Client: My target is a GNAT family N-acetyltransferase from Actinomycetes: MVPDLPANPLAIELTLSHRRLWWQIDDEDELPEQWHASADISALDVCPEGLRHVGDVSLVIADLTKERNLLDSVVLGEWALEFIAETVIDPDAGKLHPELDKEISPGPPRIVILRRVEVVEGWRGHGLGAALVASAMRILAPDARMGACRVSPLDFPYPGDRVASELASVRAGAMLERIGFRRWNGVHVVDLRDPALLDARMEILDQWWPESDSSER

The starting design is a 66-residue minibinder: MTARLQRFGARMLAYARERAGDDSLTVRIRRDPDNPEVALVDVVDEDGEVVFRHRLYDKSLAAADR

Backbone model:
């Protein structure tokens, strides 16, 4: 049975955006790029107006050829970003850790870091978080080599409720693993060229795709 | 080994203290005896128990032994 949702999730569109001060004309200011994917239904009459916003994905793209301090920058002194950078990057060369370098397919020397995915309450409980992350990663894959995300109970701020934080952490890790991430030294990593990532979206979409027969024309 | 690892350890400790609400936590950094290119960064509670451990790759640790 297909659960009730405000509209058919196949109508969801992603808008990816990146903002930069107009005078920062080269990326040699060495700040990581901040990216945002907004999931919305833009078609009129498909979805109640108050539920047309579906969710958000926040991402950072870092350049592996720069000194390690790039991920220390104002992209936030954010612990998760520093944790990932210090863990997966060779600190002197700006390359992936040797073990990752041989396991991850060649590609542009950039890494896409998932900071956050949020699904609006009326859209939750249907696997859309995983689908949105997989889709955003797929869109950015031509420009990067690897995806990464830190998942830890300490990263989820539920004041006074560690059980909720732990449950959120477990759910986040499971969601990432559904779409092809694997845990490596405390970081969830994914090869952006891995067919499993490219196909993971289809497994999630099967629950929403009509019972169309492949013999159907 | 030194400034990078100390900075990471300090930030790991500050984060752990904030999220756990436990200012008694401390951090301990030492080289992994089994992996010369790896540092062990431990957050330790007041009883000396390791609450969280992370391994950092640092090729320069092995070079110091040459």
């Amino acid at each position: 049975m297909v659960p009730d949702l405000p509209a058919n999730p196949l109508a969801i569109e992603l808008t990816l955006s990146h903002r930069r001060l107009w005078w920062q004309i080269d990326d040699e200011d060495e700040l990581p790029e901040q990216w945002h994917a907004s999931a919305d239904i833009s078609a009129l009459d498909v979805c109640p107006e108050g539920l047309r916003h579906v969710g958000d994905v926040s991402l950072v793209i870092a350049d592996l050829t720069k000194e390690r301090n790039l991920l220390d920058s104002v992209v936030l002194g954010e612990w998760a970003l520093e944790f990932i950078a210090e863990t997966v990057i060779d600190p002197d060369a700006g390359k992936l850790h040797p073990e990752l370098d041989k396991e991850i397919s060649p590609g542009p020397p950039r890494i896409v870091i998932l900071r956050r995915v949020e699904v609006v309450e009326g859209w939750r409980g249907h696997g859309l978080g995983a689908a949105l992350v997989a889709s955003a990663m797929r869109i950015l894959a031509p420009d990067a080599r690897m995806g990464a995300c830190r998942v830890s109970p300490l990263d989820f701020p539920y004041p006074g409720d560690r059980v909720a934080s732990e449950l959120a952490s477990v759910r986040a890790g499971a969601m990432l693993e559904r779409i092809g991430f694997r845990r490596w030294n405390g970081v969830h990593v994914v090869d952006l060229r891995d067919p499993a990532l490219l196909d993971a979206r289809m497994e999630i979409l099967d629950q929403w795709w009509p019972e169309s027969d492949s013999s159907e024309r | 080994m030194t400034a990078r690892l100390q900075r990471f350890g300090a930030r790991m400790l500050a984060y752990a203290r904030e999220r756990a609400g436990d200012d008694s936590l401390t951090v301990r950094i030492r080289r992994d005896p089994d992996n010369p290119e790896v540092a062990l960064v431990d957050v330790v509670d007041e009883d000396g128990e390791v609450v969280f451990r992370h391994r950092l790759y640092d090729k320069s640790l092995a070079a110091a032994d040459r």

How does it sit?

Consultant: Its first helix and third strand face the target. On the helix, binder R4 and R11 form salt bridges with target E86 and E82, while binder F8, M12 and Y15 gather around target W79. Binder Y15 and R19 also reach target L154. On the strand, binder F52 and H54 cover target F83, and the backbone of binder R55 hydrogen-bonds to target N185. All structures and binding effects here are computed, with none tested by experiment.

Client: Binder R4 also hydrogen-bonds to target E86's backbone and touches target P91; binder R7 only grazes E86. Is it correct that R4H/R7K outperforms the starting design?

Consultant: No, it is predicted to underperform, and has no reliable pose. Histidine probably lacks the reach and steady charge to hold E86, though the two substitutions are not separated.

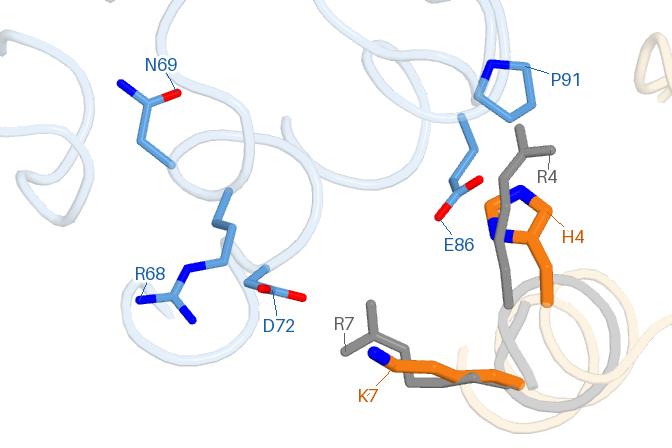
R4H near target E86 and P91, with the old side chain gray, the new one orange and target residues blue. Each close-up shows one of several predicted models, with close polar atoms joined by dashes; the description keeps to bonds found in a majority of the models.

Client: Binder Y15 rests against target W79 and L154 and hydrogen-bonds to D155; binder A20 has no steady contact. Which way does affinity move with Y15P/A20V?

Consultant: Downward, in the prediction, with no clear placement. Proline removes the ring and hydroxyl, and may also distort the helix.

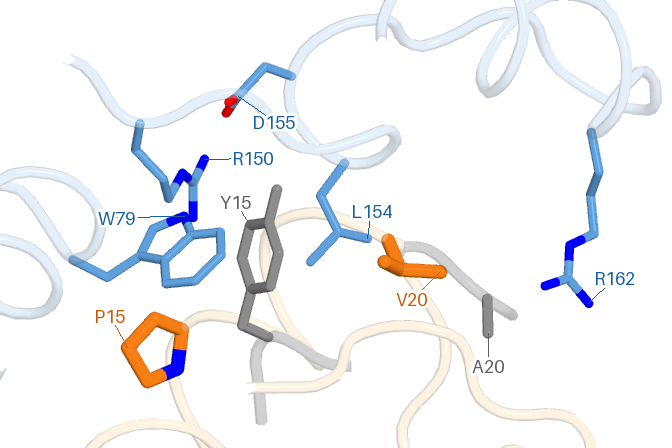
Y15P/A20V with target W79, L154 and D155.

Client: Binder R11 meets target W79 and E82, and binder R19 hydrogen-bonds to target L154's backbone. Should R11N/R19I go into affinity maturation?

Consultant: No, it is expected to undermine binding. The pose is uncertain, but asparagine cannot form the salt bridge and isoleucine's side chain cannot donate a hydrogen bond, so either loss could matter.

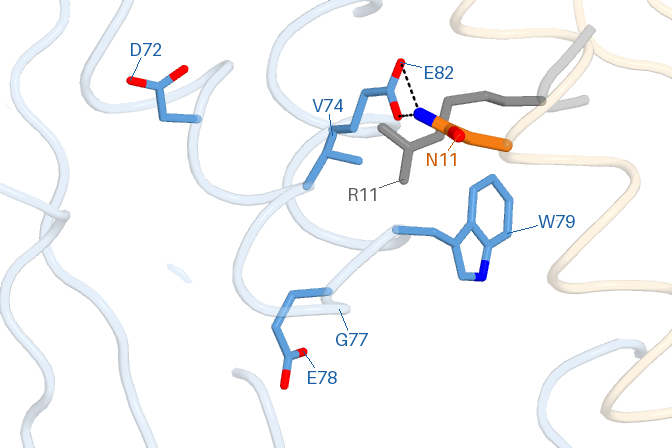
R11N with target E78, W79 and E82.

Client: Assess R7K/R19K, which replaces the arginines beside target E86 and L154. Does it gain or lose affinity?

Consultant: Likely neither; predicted affinity holds, and the starting design remains the running best. Binder K7 grazes target E82, K19 lies against target L154, and binder Y57 picks up target D90. Neither arginine seems essential.

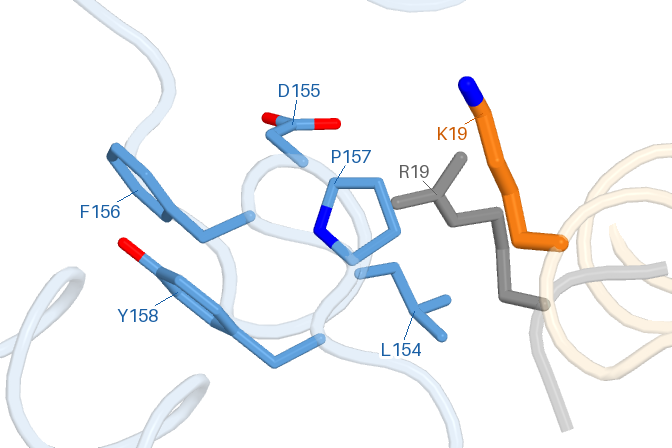
R19K with target L154, D155 and P157.

Client: Binder H54 sits among target F83, T87 and N185, hydrogen-bonding to T87. Claim: H54I binds better than the running best. Agree or disagree?

Consultant: Disagree; it is modelled to bind worse, without a dependable pose. Isoleucine offers bulk but neither a flat ring nor hydrogen bonding, which this partly polar site appears to favor.

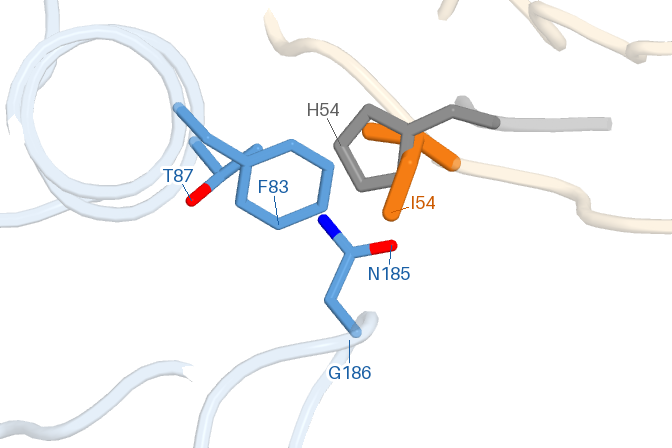
H54I with target F83, T87 and N185.

Client: Binder Y57 leans on target H97 and P98, while binder A20 has no regular partner. Does A20S/Y57A outperform the running best?

Consultant: No, it is computed to underperform, and its position is unresolved. Alanine probably leaves that patch uncovered, although serine could also weaken the helix.

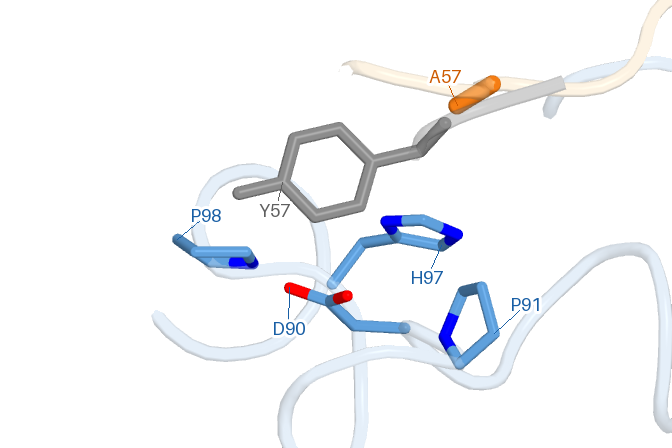
Y57A with target D90, H97 and P98.

Client: L5V/R19Q changes binder L5, which has no steady target contact, and the arginine bonded to target L154's backbone. Where does affinity go?

Consultant: Upward, by prediction, so this candidate becomes the running best. Binder Q19 rests on target L154, and V5 has no steady contact either. Binder R11 loses its packing against target E82 but keeps the salt bridge, and binder D58 comes near the like-charged target D92. These contacts do not explain the gain, and neither substitution can take sole credit.

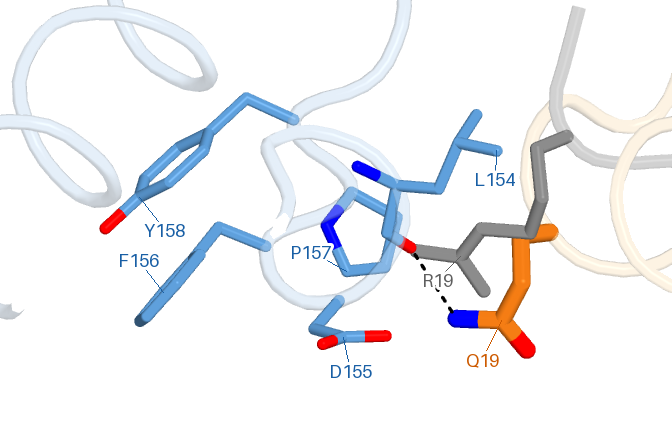
R19Q with target L154, D155 and P157.

Client: On that background, Y15L/K59E replaces the tyrosine at target W79, L154 and D155, and a second-helix lysine that brushes target D92. Should it go into maturation?

Consultant: No, predicted binding falls sharply, with no trustworthy pose. Leucine cannot hydrogen-bond to D155, and glutamate may be repelled by D92.

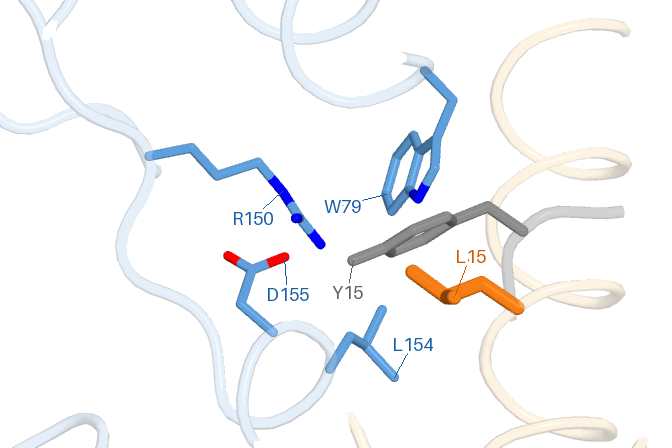
Y15L with target W79, L154 and D155.

Client: Binder F52 now touches target F83 and L154, and binder Y57 touches target D90, H97 and P98. Is F52L/Y57R likely to gain or lose affinity?

Consultant: It is predicted to lose a great deal. No placement is convincing, so the cause is unclear. Two aromatic rings go together, and flexible, charged arginine may suit the H97 patch poorly.

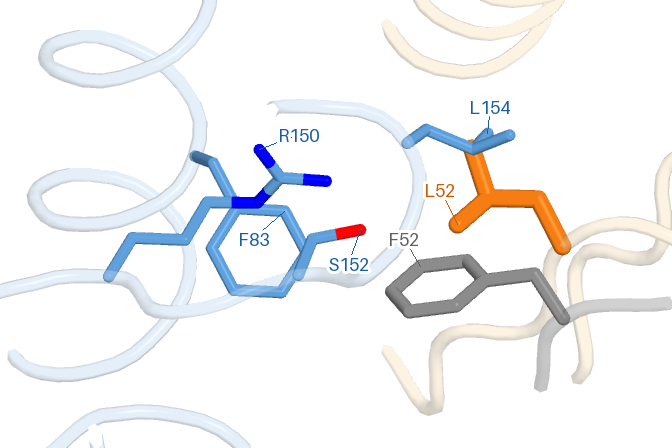
F52L with target F83, R150 and L154.

Client: Binder R11 lies on target W79 and pairs with E82; binder Q19 touches target L154. Claim: R11M/Q19K is the better binder. Agreed?

Consultant: No, its computed binding is far worse and its pose uncertain. Lysine at 19 is tolerated in R7K/R19K, so suspicion falls on methionine, which could pack against W79 but has no charge for E82.

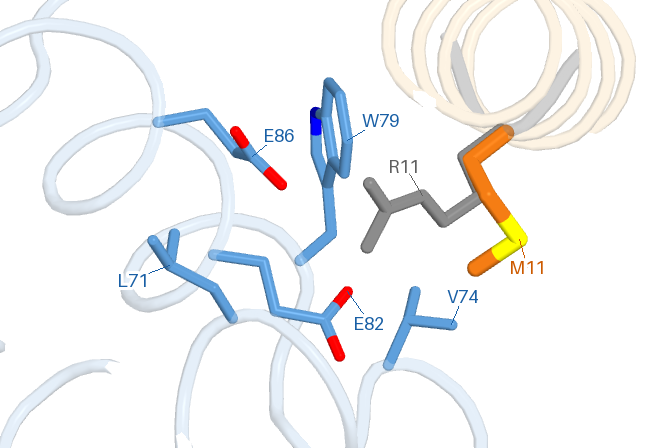
R11M, laid onto the earlier design's pose, with target W79, E82 and E86.

Client: Binder L56 packs against target E86, and binder K59 skims target D92. Is it correct that L56V/K59A outperforms the running best?

Consultant: No, it is predicted to underperform badly, and finds no reliable fit. Valine may be too short to reach E86, while alanine removes a positive charge beside an acidic loop.

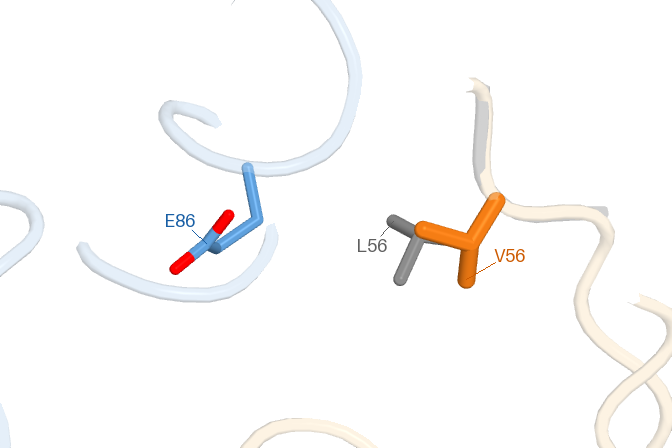
L56V, laid onto the earlier design's pose, with target E86.

Client: L56N/K59H changes those same neighbors of target E86 and D92. Which direction does affinity move?

Consultant: Steeply downward in the model, again without a settled pose. Polar asparagine may replace leucine's packing poorly, and histidine is mostly uncharged. Their shares cannot be separated.

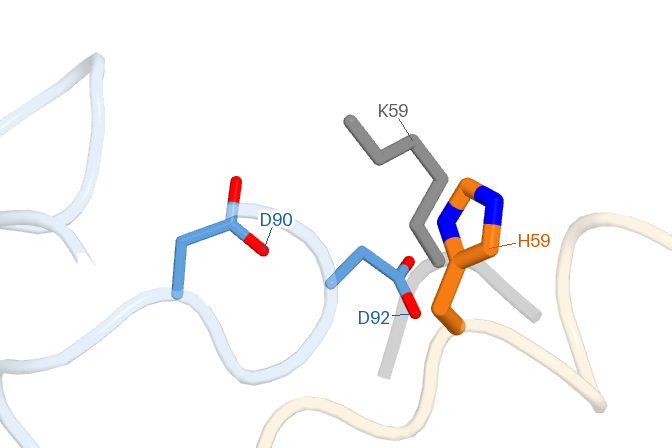
K59H with target D90 and D92.

Client: R4P/R11E replaces the arginines paired with target E86 and E82. Should it enter maturation?

Consultant: No, it is expected to weaken binding. The binder adopts a different pose, with P4 grazing target V163 and E11 against target L167. Losing both salt bridges and reversing one charge probably disfavors the original seat on the acidic helix.

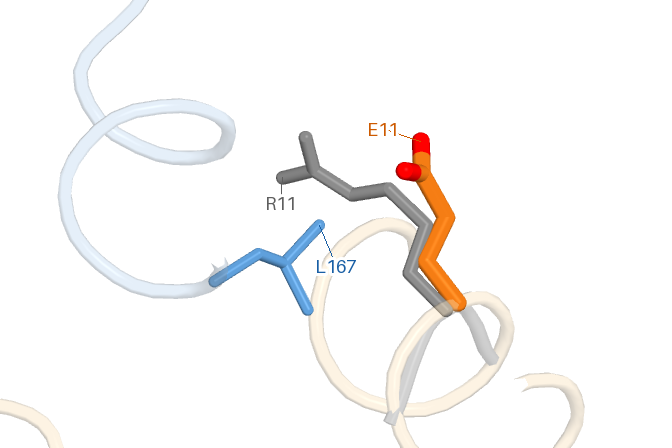
R11E with target L167, the old binder laid onto the new pose.

Client: Binder F52 contacts target F83 and L154. Assess whether F52D gains or loses affinity.

Consultant: It is predicted to gain a great deal, and joins L5V/R19Q in the running best. Binder D52 touches target L154 but no longer F83, and the like-charge approach of binder D58 to target D92 disappears. Nearby target R150 may welcome an acid, but this model shows no salt bridge there, so that explanation is tentative.

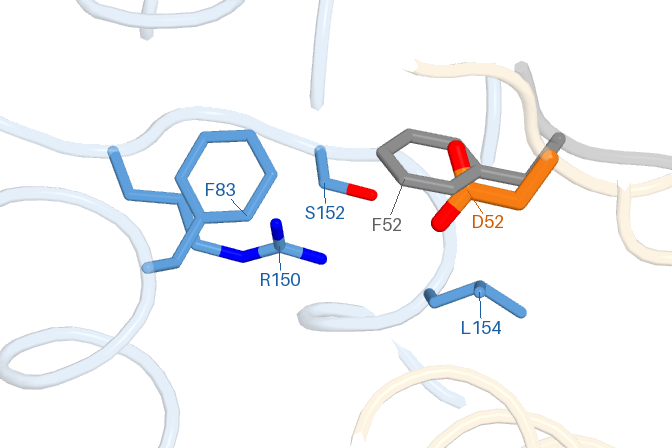
F52D with target F83, R150 and L154.

Client: Binder A16 just reaches target L154, and binder L56 rests on target E86. Claim: A16G/L56N binds better than the running best. Your view?

Consultant: Disagree; modelled binding is far worse. Binder G16 still grazes L154, but N56 only brushes E86, and binder R4 loses its hydrogen bond to that residue's backbone. Binder H54 trades target N185 for E86, and binder R55 exchanges its backbone hydrogen bond to N185 for another. Even a new salt bridge from binder D52 to target R150 does not compensate. Lost leucine packing and a helix loosened by glycine are both plausible causes.

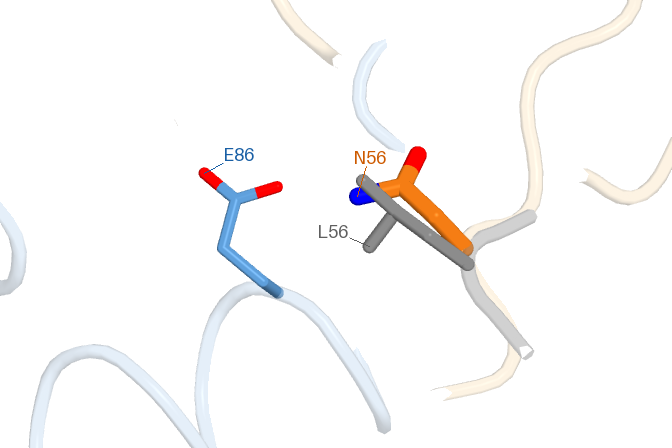
L56N with target E86.

Client: Binder A20 still lacks a steady contact, and binder Y57 lies against target H97 and P98. Does A20L/Y57L outperform the running best?

Consultant: Yes, it is predicted to, and both substitutions carry forward. Binder L20 now reaches target L154, while L57 keeps target H97 and gives up P98. Added hydrophobic contact around L154 may supply the gain, though neither substitution appears alone.

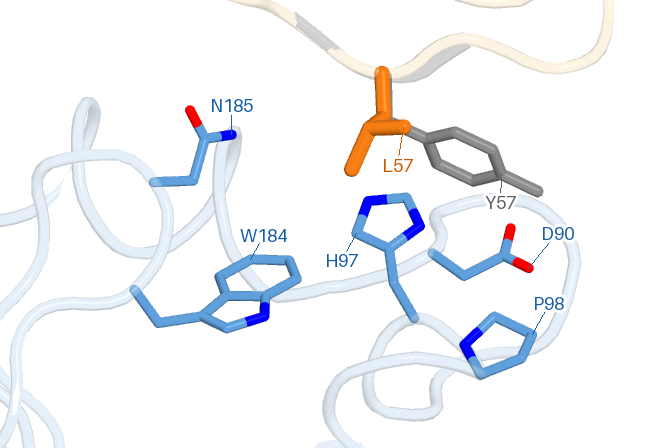
Y57L with target D90, H97 and P98.

Client: Binder Y15 still touches target W79 and L154 and hydrogen-bonds to D155. Which way does affinity move with Y15L alone?

Consultant: Far downward, by prediction, leaving no credible pose. This isolates the tyrosine: hydrophobic bulk apparently cannot replace its ring and hydroxyl.

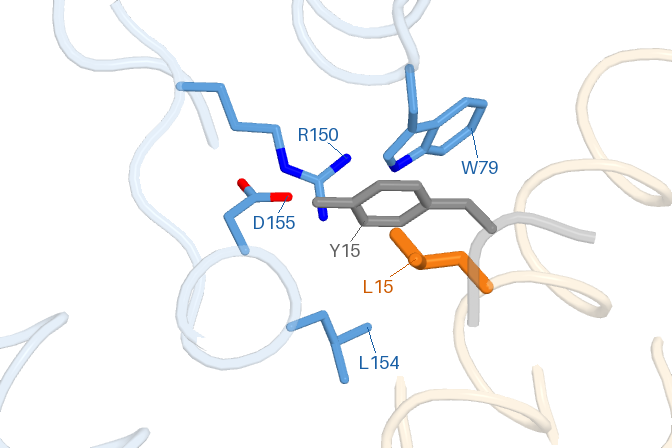
Y15L with target W79, R150, L154 and D155.

Client: Binder R4 holds target E86 and touches P91; binder H54 meets target F83, T87 and N185. Should R4K/H54D go into maturation?

Consultant: No, it is expected to undermine binding severely, and its placement is uncertain. Lysine keeps the charge but may not bond to both E86's side chain and backbone. Aspartate loses the ring and brings negative charge toward an acidic helix. Either could be responsible.

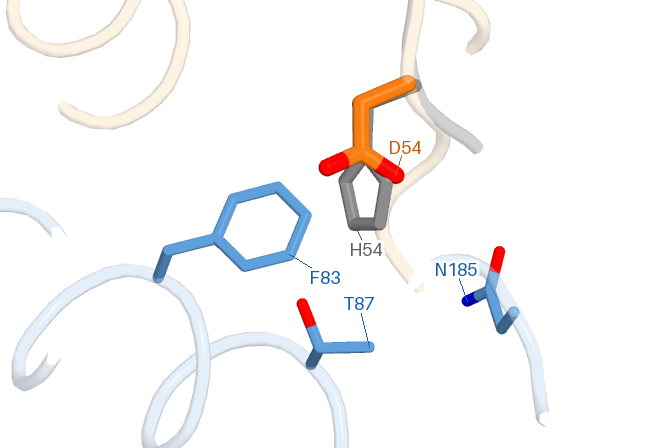
H54D, laid onto the earlier design's pose, with target F83, T87 and N185.

Client: Which design is best overall?

Consultant: The one carrying L5V/R19Q/A20L/F52D/Y57L: MTARVQRFGARMLAYAREQLGDDSLTVRIRRDPDNPEVALVDVVDEDGEVVDRHRLLDKSLAAADR

It is predicted to bind far better than the start, with a confidently modelled interface. In that model, binder Q19 hydrogen-bonds to target L154's backbone, and binder K59 forms a salt bridge with target D90.

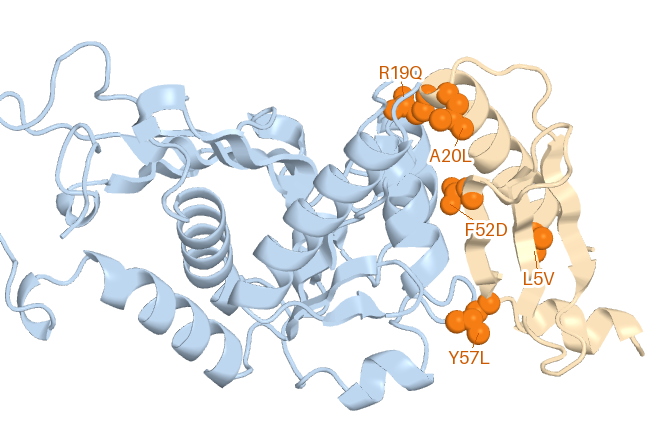
The final complex, with the target pale blue, the binder pale orange and side chains that differ from the start as orange spheres.

Client: So what does this target want from a binder?

Consultant: The predictions favor arginines at binder positions 4 and 11, facing target E86 and E82, and rings that both pack and hydrogen-bond: binder Y15 at target W79 and D155, and binder H54 at target F83 and T87. Single substitutions support the rings, whereas the arginines only change alongside other residues. Binder F8 and M12 cover target W79 but are never varied.

Around target L154, the predictions clearly prefer aspartate to phenylalanine at binder position 52, with paired substitutions supporting Q19 and L20. They also favor binder L56, tyrosine or leucine at 57 and, less certainly, K59 beside the acidic loop. They argue against proline or glycine in the first helix, removing the positive charges that face the acidic helix, and shrinking 56 or cutting 57 back to alanine.